Nanobody substitutions against a bacterial Nudix hydrolase domain

The target is a bacterial protein containing a Nudix hydrolase domain. The site of interest centres on a loop and the strand that follows it, with neighbouring helix and loop residues at its edges. All structures and binding effects here are computed estimates that only experiments could confirm.

Target sequence: MTPRVSCVFVCHDGGGEILLAKRSVRARDEPGTWDTGAGALEFGETFEQAVTREVGEEYGTAAHAIELLGVRNVLRPGSHWVALVFSVRVERAAVVNGEPHKFDELGWFRLDALPHPLHSQLPASLALLSRPAQG

The binder is a 121-residue nanobody, which at the outset has no reliably modelled position on the target. Numbering runs sequentially along each chain, without an antibody numbering scheme.

Starting nanobody: EVQLVESGGGTVQPGGSLRLSCEVSGTGLEILKMGWDRQAPGKQRELVATIRSNGEIKYADSVKGRFAISRDKDKNTVYLEMNNLKPEDTAVYYCDVQHKRLGSTIFRNSWGQGTQVTVSS

Predicted complex (target, then binder):
């Protein structure tokens, strides 16, 4: 059994709000919680290719200014993910729910006014937006 | 709230045609995207076709060239013209609408109850 690689993308509008999606009530894990988008890195993809593909699939829009924020090694019973977490700029007006069977709602939120409940991994991903030792 | 009224399903022979329609209503409603999903027995629901409020259209590869989606803005009605139907098109077809209330930053999807399309020889 091999660790899998996930590309997690924190999409933002450049104006202080991030895009979150409410996981379907039918989700196999953590239904009804708010999270970023994510998808598995596929064989032969660069990170930019994977993020661009997944943002297009999930949010129906182009991805800009893709920046790696950090890497998380996520071990849970029965799964092992290496999560690459990216900041991604998207055009707010171009966003749609591209996967309405996976997400019940989408929304724009300020970091100090997040919706509830949050996916268990979301706080750790968002913590990477705060860079240590910024000087 | 949002109400969706679907019509146009039925049974046809291979090579036949059907036209689905879905009328969407609700007060204070902004529609961002309309479309059709389908679910065959034992399969996952899949996107068939969408039309965004800006006019952009997408189709699943399996239906390109055979299906055509269109919209009547005056009635908030979306149509799916299905031509050259094949047995693999047999499924329940759901109207799929992405919407928000005016002034909201949260948007959500609503689906119709579905209409059966059966393609049998």
């Amino acid at each position: 059994m091999t660790p899998r690689v996930s590309c997690v993308f924190v999409c933002h509008d450049g104006g202080g709000e991030i895009l979150l999606a409410k996981r379907s009530v039918r989700a196999r894990d953590e239904p009804g919680t708010w999270d970023t988008g994510a998808g598995a890195l596929e064989f032969g993809e660069t990170f930019e290719q994977a993020v661009t593909r997944e943002v297009g699939e999930e949010y129906g829009t182009a991805a800009h200014a893709i920046e790696l924020l950090g890497v998380r090694n996520v071990l849970r019973p029965g799964s092992h993910w290496v999560a690459l977490v990216f900041s991604v700029r998207v055009e707010r007006a171009a966003v749609v729910n591209g996967e309405p069977h996976k997400f019940d709602e989408l929304g724009w939120f300020r970091l100090d006014a997040l919706p509830h409940p949050l996916h268990s991994q979301l706080p750790a991903s968002l913590a990477l937006l705060s860079r240590p030792a910024q000087g | 709230e949002v109400q969706l009224v679907e019509s146009g399903g039925g049974t046809v022979q291979p090579g036949g045609s059907l036209r689905l329609s879905c009328e969407v209503s609700g007060t204070g409603l902004e529609i961002l995207k309309m479309g059709w999903d389908r679910q065959a027995p034992g399969k996952q629901r899949e996107l068939v076709a969408t039309i965004r409020s800006n006019g952009e259209i997408k189709y699943a590869d399996s239906v390109k060239g055979r299906f055509a989606i269109s919209r009547d803005k005056d009635k908030n009605t979306v149509y799916l013209e299905m031509n050259n139907l094949k047995p693999e098109d047999t499924a329940v077809y759901y109207c799929d609408v992405q919407h928000k209330r005016l002034g909201s930053t949260i948007f959500r999807n609503s689906w119709g109850q579905g209409t059966q399309v059966t393609v049998s020889s």

Variant 1. With Asn109Val in CDR3, predicted binding far outperforms the starting design. The nanobody now settles into a defined pose, in which Val109 packs against the target's Asn97 and Pro100 and forms a backbone-to-backbone hydrogen bond with its Asp104. Valine is nonpolar and favors an extended backbone, so it plausibly suits both the proline ring and strand-like pairing. This becomes the best design so far.

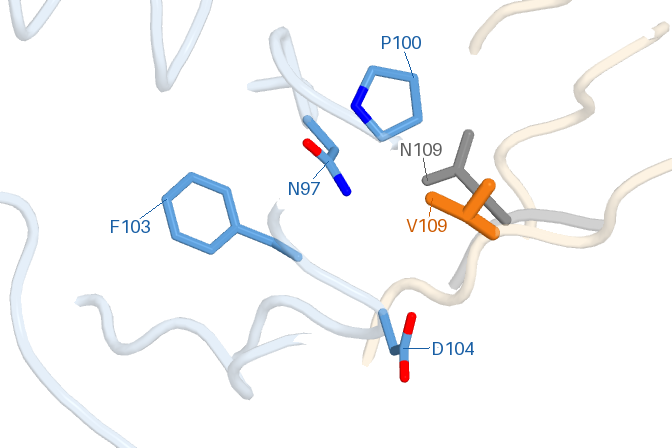
Asn109Val beside the target's Asn97, Pro100 and Asp104, with the old side chain gray, the new one orange and target residues blue. The close-ups each come from a single predicted structure, whose polar contacts are dashed; some don't hold up in repeat predictions, and the text doesn't count them.

Variant 2. The Phe107Trp variant's predicted grip is about as tight as before. In CDR3, Phe107 lies against the target's Val95, Leu106 and Trp108, and its backbone hydrogen-bonds to that of Leu106. Tryptophan keeps all of this and also reaches the target's Gly107. This hydrophobic patch seems to accept a larger ring without rewarding it, and phenylalanine stays.

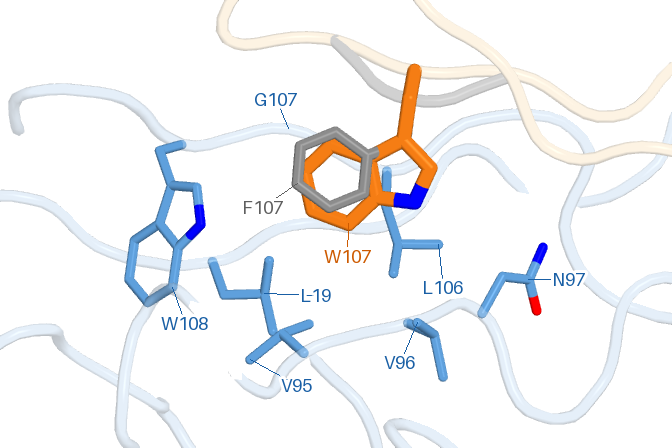
Phe107Trp with the target's Val95, Leu106, Gly107 and Trp108.

Variant 3. Arg52Trp in CDR2 and Thr105Gly in CDR3 are modelled together, and they appear to impair binding severely. Arg52 normally hydrogen-bonds to the backbone of the target's Gly60 and Ala94 and rests on its Val96, while Thr105 hydrogen-bonds to the backbone of the target's Trp108. The variant has no dependable pose. Tryptophan cannot reproduce arginine's spread of hydrogen-bond donors, and glycine may make CDR3 too flexible, but the two effects cannot be separated. Neither substitution is kept.

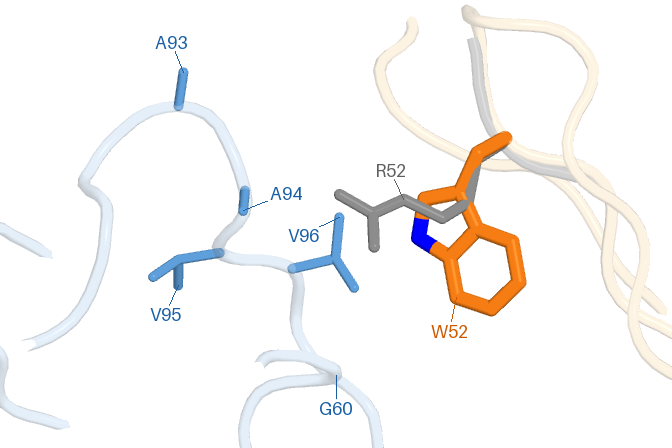
Arg52Trp, laid onto the earlier design's pose, near the target's Gly60, Ala94 and Val96.

Variant 4. The predicted effect of Arg52Lys, judged against the best design so far, is a reduction in binding. Lysine keeps the positive charge, the packing on the target's Val96 and the hydrogen bond to its Gly60, but loses the bond to Ala94. Charge alone is apparently not enough, since arginine's broad guanidinium group bridges two backbone sites where lysine reaches one. Arg52 stays.

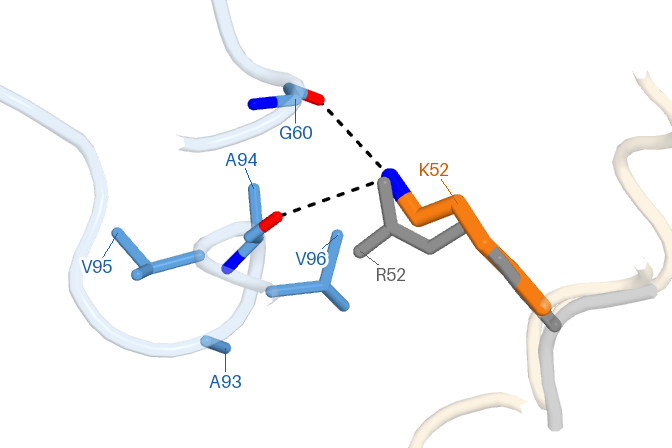
Arg52Lys with the target's Gly60, Ala94 and Val96.

Variant 5. The binder is altered by Val109Ala, and its predicted grip is greatly loosened. Valine's contacts with the target's Asn97, Pro100 and Asp104 give way to an uncertain pose. Alanine could in principle make the same backbone hydrogen bond, which suggests that valine's bulk and preference for an extended chain are what matter. Val109 is retained.

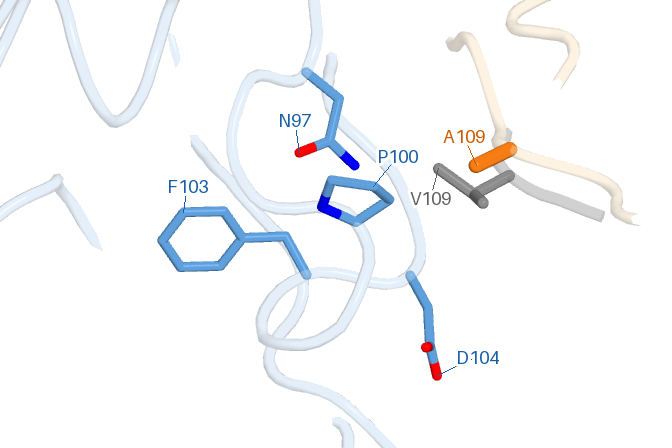
Val109Ala next to the target's Asn97, Pro100 and Asp104.

Variant 6. The Ile106Tyr variant's predicted binding falls far below that of the best design so far. Ile106, in CDR3, packs against the target's Glu105 and Phe109, whereas with tyrosine the nanobody cannot be placed with confidence. The long, rigid ring may fit poorly here, and it lacks the branching near the backbone that helps isoleucine favor a strand. The substitution is dropped.

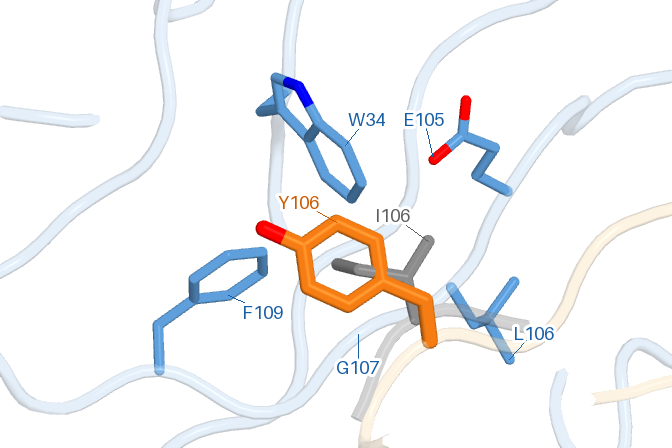
Ile106Tyr near the target's Glu105 and Phe109.

Variant 7. With Leu102Pro in CDR3, the predicted grip is tighter than before. Neither leucine nor proline touches the target consistently, so contacts do not explain the gain. One possibility is that proline restricts the loop to a shape that presents the following residues well. This variant, carrying Val109 and Pro102, becomes the best design so far.

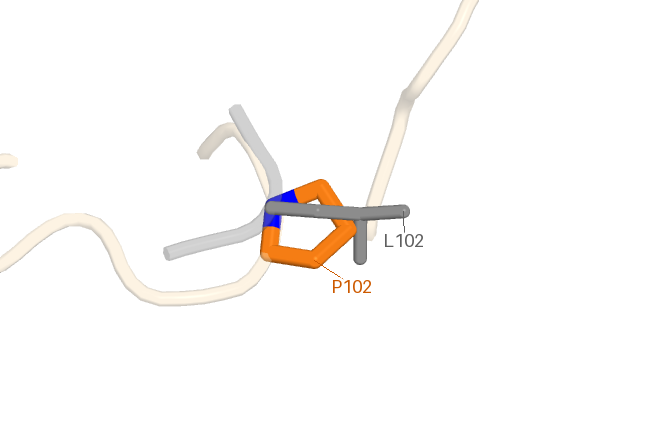
Leu102Pro, with no target residue close enough to be drawn.

Variant 8. Gln98Arg is modelled in CDR3, and it appears to impair binding heavily. Gln98 packs against the target's Asn97 and hydrogen-bonds to its backbone. With arginine, no reliable pose emerges. A longer, charged side chain may be unable to take over the neutral amide's close fit against this target loop. Gln98 stays.

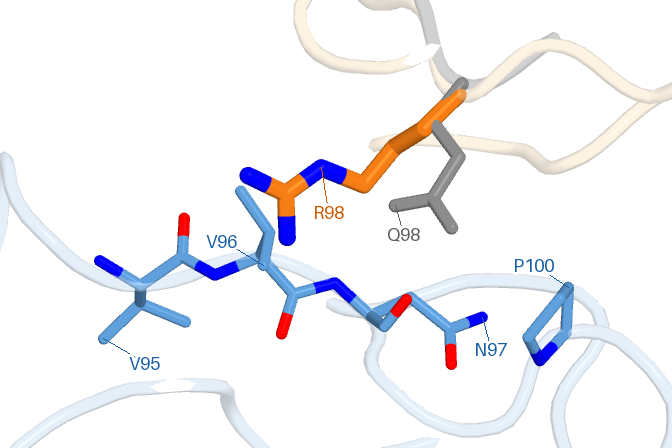
Gln98Arg, laid onto the earlier design's pose, near the target's Val96, Asn97 and Pro100.

Variant 9. The predicted effect of Arg52Lys, now in the design containing Pro102, is a large reduction in binding. Lysine again keeps the contacts with the target's Gly60 and Val96 and gives up the hydrogen bond to Ala94. The repeat supports a need for arginine's bridging geometry, although the contacts do not explain why the penalty is larger here. Arg52 is retained.

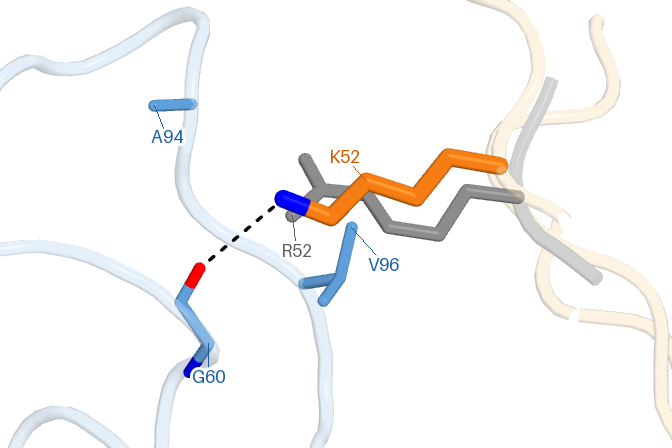
Arg52Lys beside the target's Gly60, Ala94 and Val96.

Variant 10. The binder is altered by Ile106Val and Val109Thr, and its predicted grip is loosened. Val106 still touches the target's Glu105 and Phe109. Thr109 preserves the packing on Pro100 and the backbone bond to Asp104, and adds a hydrogen bond to the target's Asn97. The binder's Gln98 also gains contact with the target's Val96. These additions may fail to offset the nonpolar surface that each substitution removes, though neither can be blamed individually. Both are discarded.

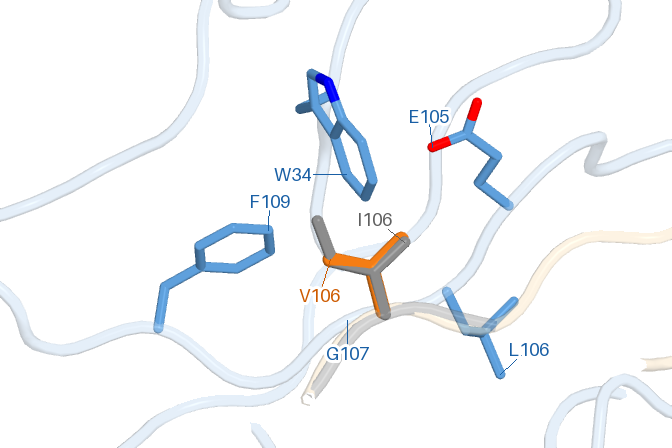
Ile106Val with the target's Glu105 and Phe109.

Variant 11. The Phe107Asp variant is predicted to underperform the best design so far by a wide margin. In that design, Phe107 covers the target's Val95, Val96 and Leu106, and with aspartate the pose is no longer well defined. A short, charged side chain is a poor match for these hydrophobic residues, and burying it would probably be costly. Phenylalanine stays.

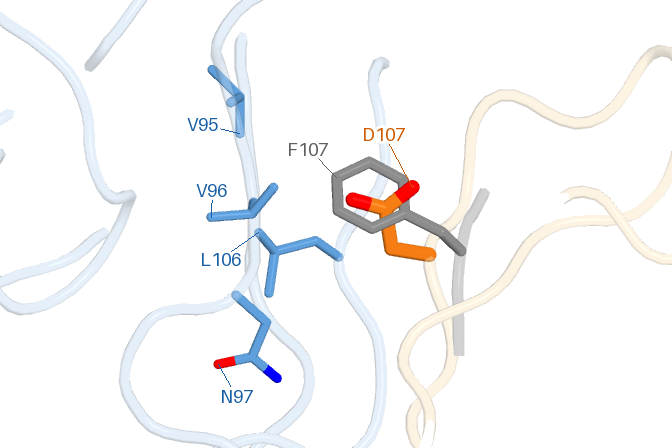
Phe107Asp, laid onto the earlier design's pose, near the target's Val95, Val96 and Leu106.

Variant 12. With Arg108Trp in CDR3, the predicted grip is much looser than before. The binder's Arg108 lies along the target's Glu105 and forms a salt bridge with it. Tryptophan still packs there and offers a hydrogen bond, but the charge pairing is gone and the pose shifts. A neutral donor seems an inadequate replacement opposite this acidic residue, so Arg108 is retained.

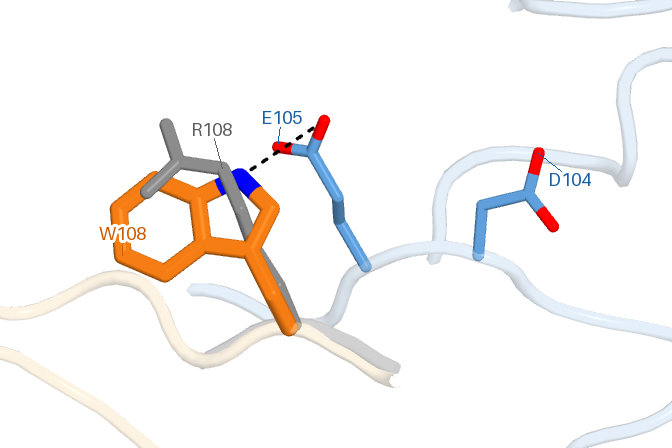
Arg108Trp with the target's Asp104 and Glu105.

Variant 13. Gln98Val and Phe107Tyr are modelled together, and they appear to weaken binding sharply. Previously Gln98 engages the target's Asn97, and Phe107 its Val95, Val96 and Leu106, but the variant finds no convincing pose. Valine cannot supply glutamine's side-chain hydrogen bond, while tyrosine brings a hydroxyl to a hydrophobic patch. Either could contribute, and the pair is not carried forward.

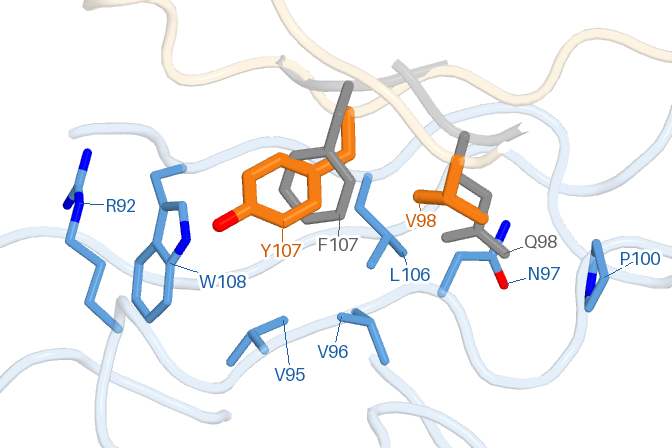
Gln98Val and Phe107Tyr among the target's Val95, Val96, Asn97 and Leu106.

Variant 14. The predicted effect of Arg52Thr is a large reduction in binding. Arginine's contacts with the target's Gly60, Ala94 and Val96 all disappear, and threonine makes no lasting contact of its own. It is probably too short to span the gap. Together with the lysine variants, this suggests that the position needs both reach and several hydrogen-bond donors. Arg52 stays.

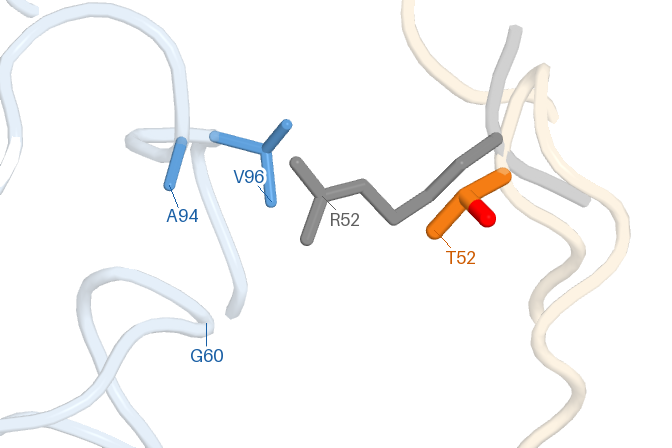
Arg52Thr near the target's Gly60, Ala94 and Val96.

Variant 15. The binder is altered by Lys33Ala in CDR1 and Phe107Tyr in CDR3, and its predicted grip is tightened. Lys33 packs on the target's Val96 and hydrogen-bonds to the backbone of its Asn97, whereas alanine only grazes Val96. Tyr107 keeps the contacts with the target's Val95 and Leu106, including the backbone bond, and trades packing on Val96 for packing and a hydrogen bond with Trp108. The gain could come from that bond, from removing a partly buried charge, or both. Tyrosine's acceptability here casts suspicion on Gln98Val in variant 13, though position 33 also differs. Both substitutions are kept.

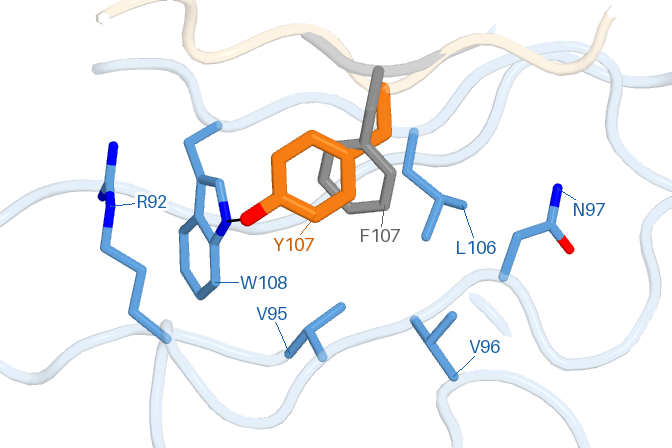
Phe107Tyr with the target's Val95, Leu106 and Trp108.

The best design overall is variant 15, which carries Lys33Ala, Leu102Pro, Phe107Tyr and Asn109Val. It has a confidently modelled interface and is predicted to bind far better than the starting nanobody.

Final nanobody: EVQLVESGGGTVQPGGSLRLSCEVSGTGLEILAMGWDRQAPGKQRELVATIRSNGEIKYADSVKGRFAISRDKDKNTVYLEMNNLKPEDTAVYYCDVQHKRPGSTIYRVSWGQGTQVTVSS

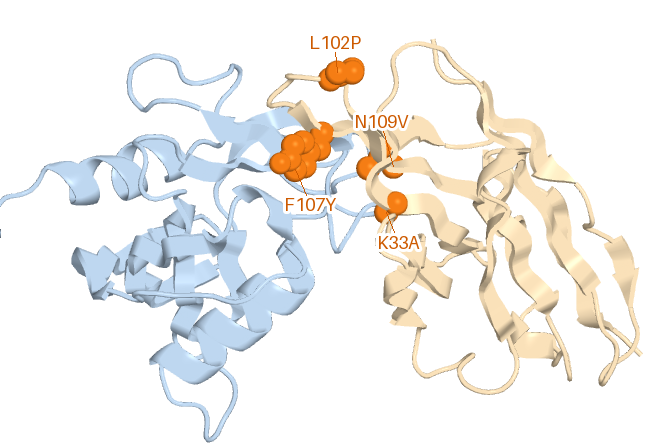
The whole final complex, with the target pale blue, the binder pale orange and the side chains that differ from the start as orange spheres.

Against this target, the predictions favor a CDR3 that runs along the target's strand, with binder positions 105, 107 and 109 pairing backbone to backbone with its Trp108, Leu106 and Asp104. Position 109 does best with valine against the target's Pro100. Position 107 suits an aromatic ring over the target's Val95 and Leu106, with tyrosine favored in combination with Ala33. Between them, the binder's Ile106 supplies branched hydrophobic packing and its Arg108 pairs with the target's Glu105. Proline is preferred at binder position 102, away from the contact surface.

Around that strand, the models favor arginine at 52 to bridge the backbone of the target's Gly60 and Ala94, and glutamine at 98 against its Asn97. The framework residues Arg45 and Trp111 both pack on the target's His101, and Arg45 lies near the like-charged Arg26 of the target, but neither is varied. The predictions argue against asparagine or alanine at binder position 109, aspartate at 107, tyrosine at 106, arginine at 98, and replacing the arginines at 52 or 108. They also show that an added contact or hydrogen bond need not improve a design.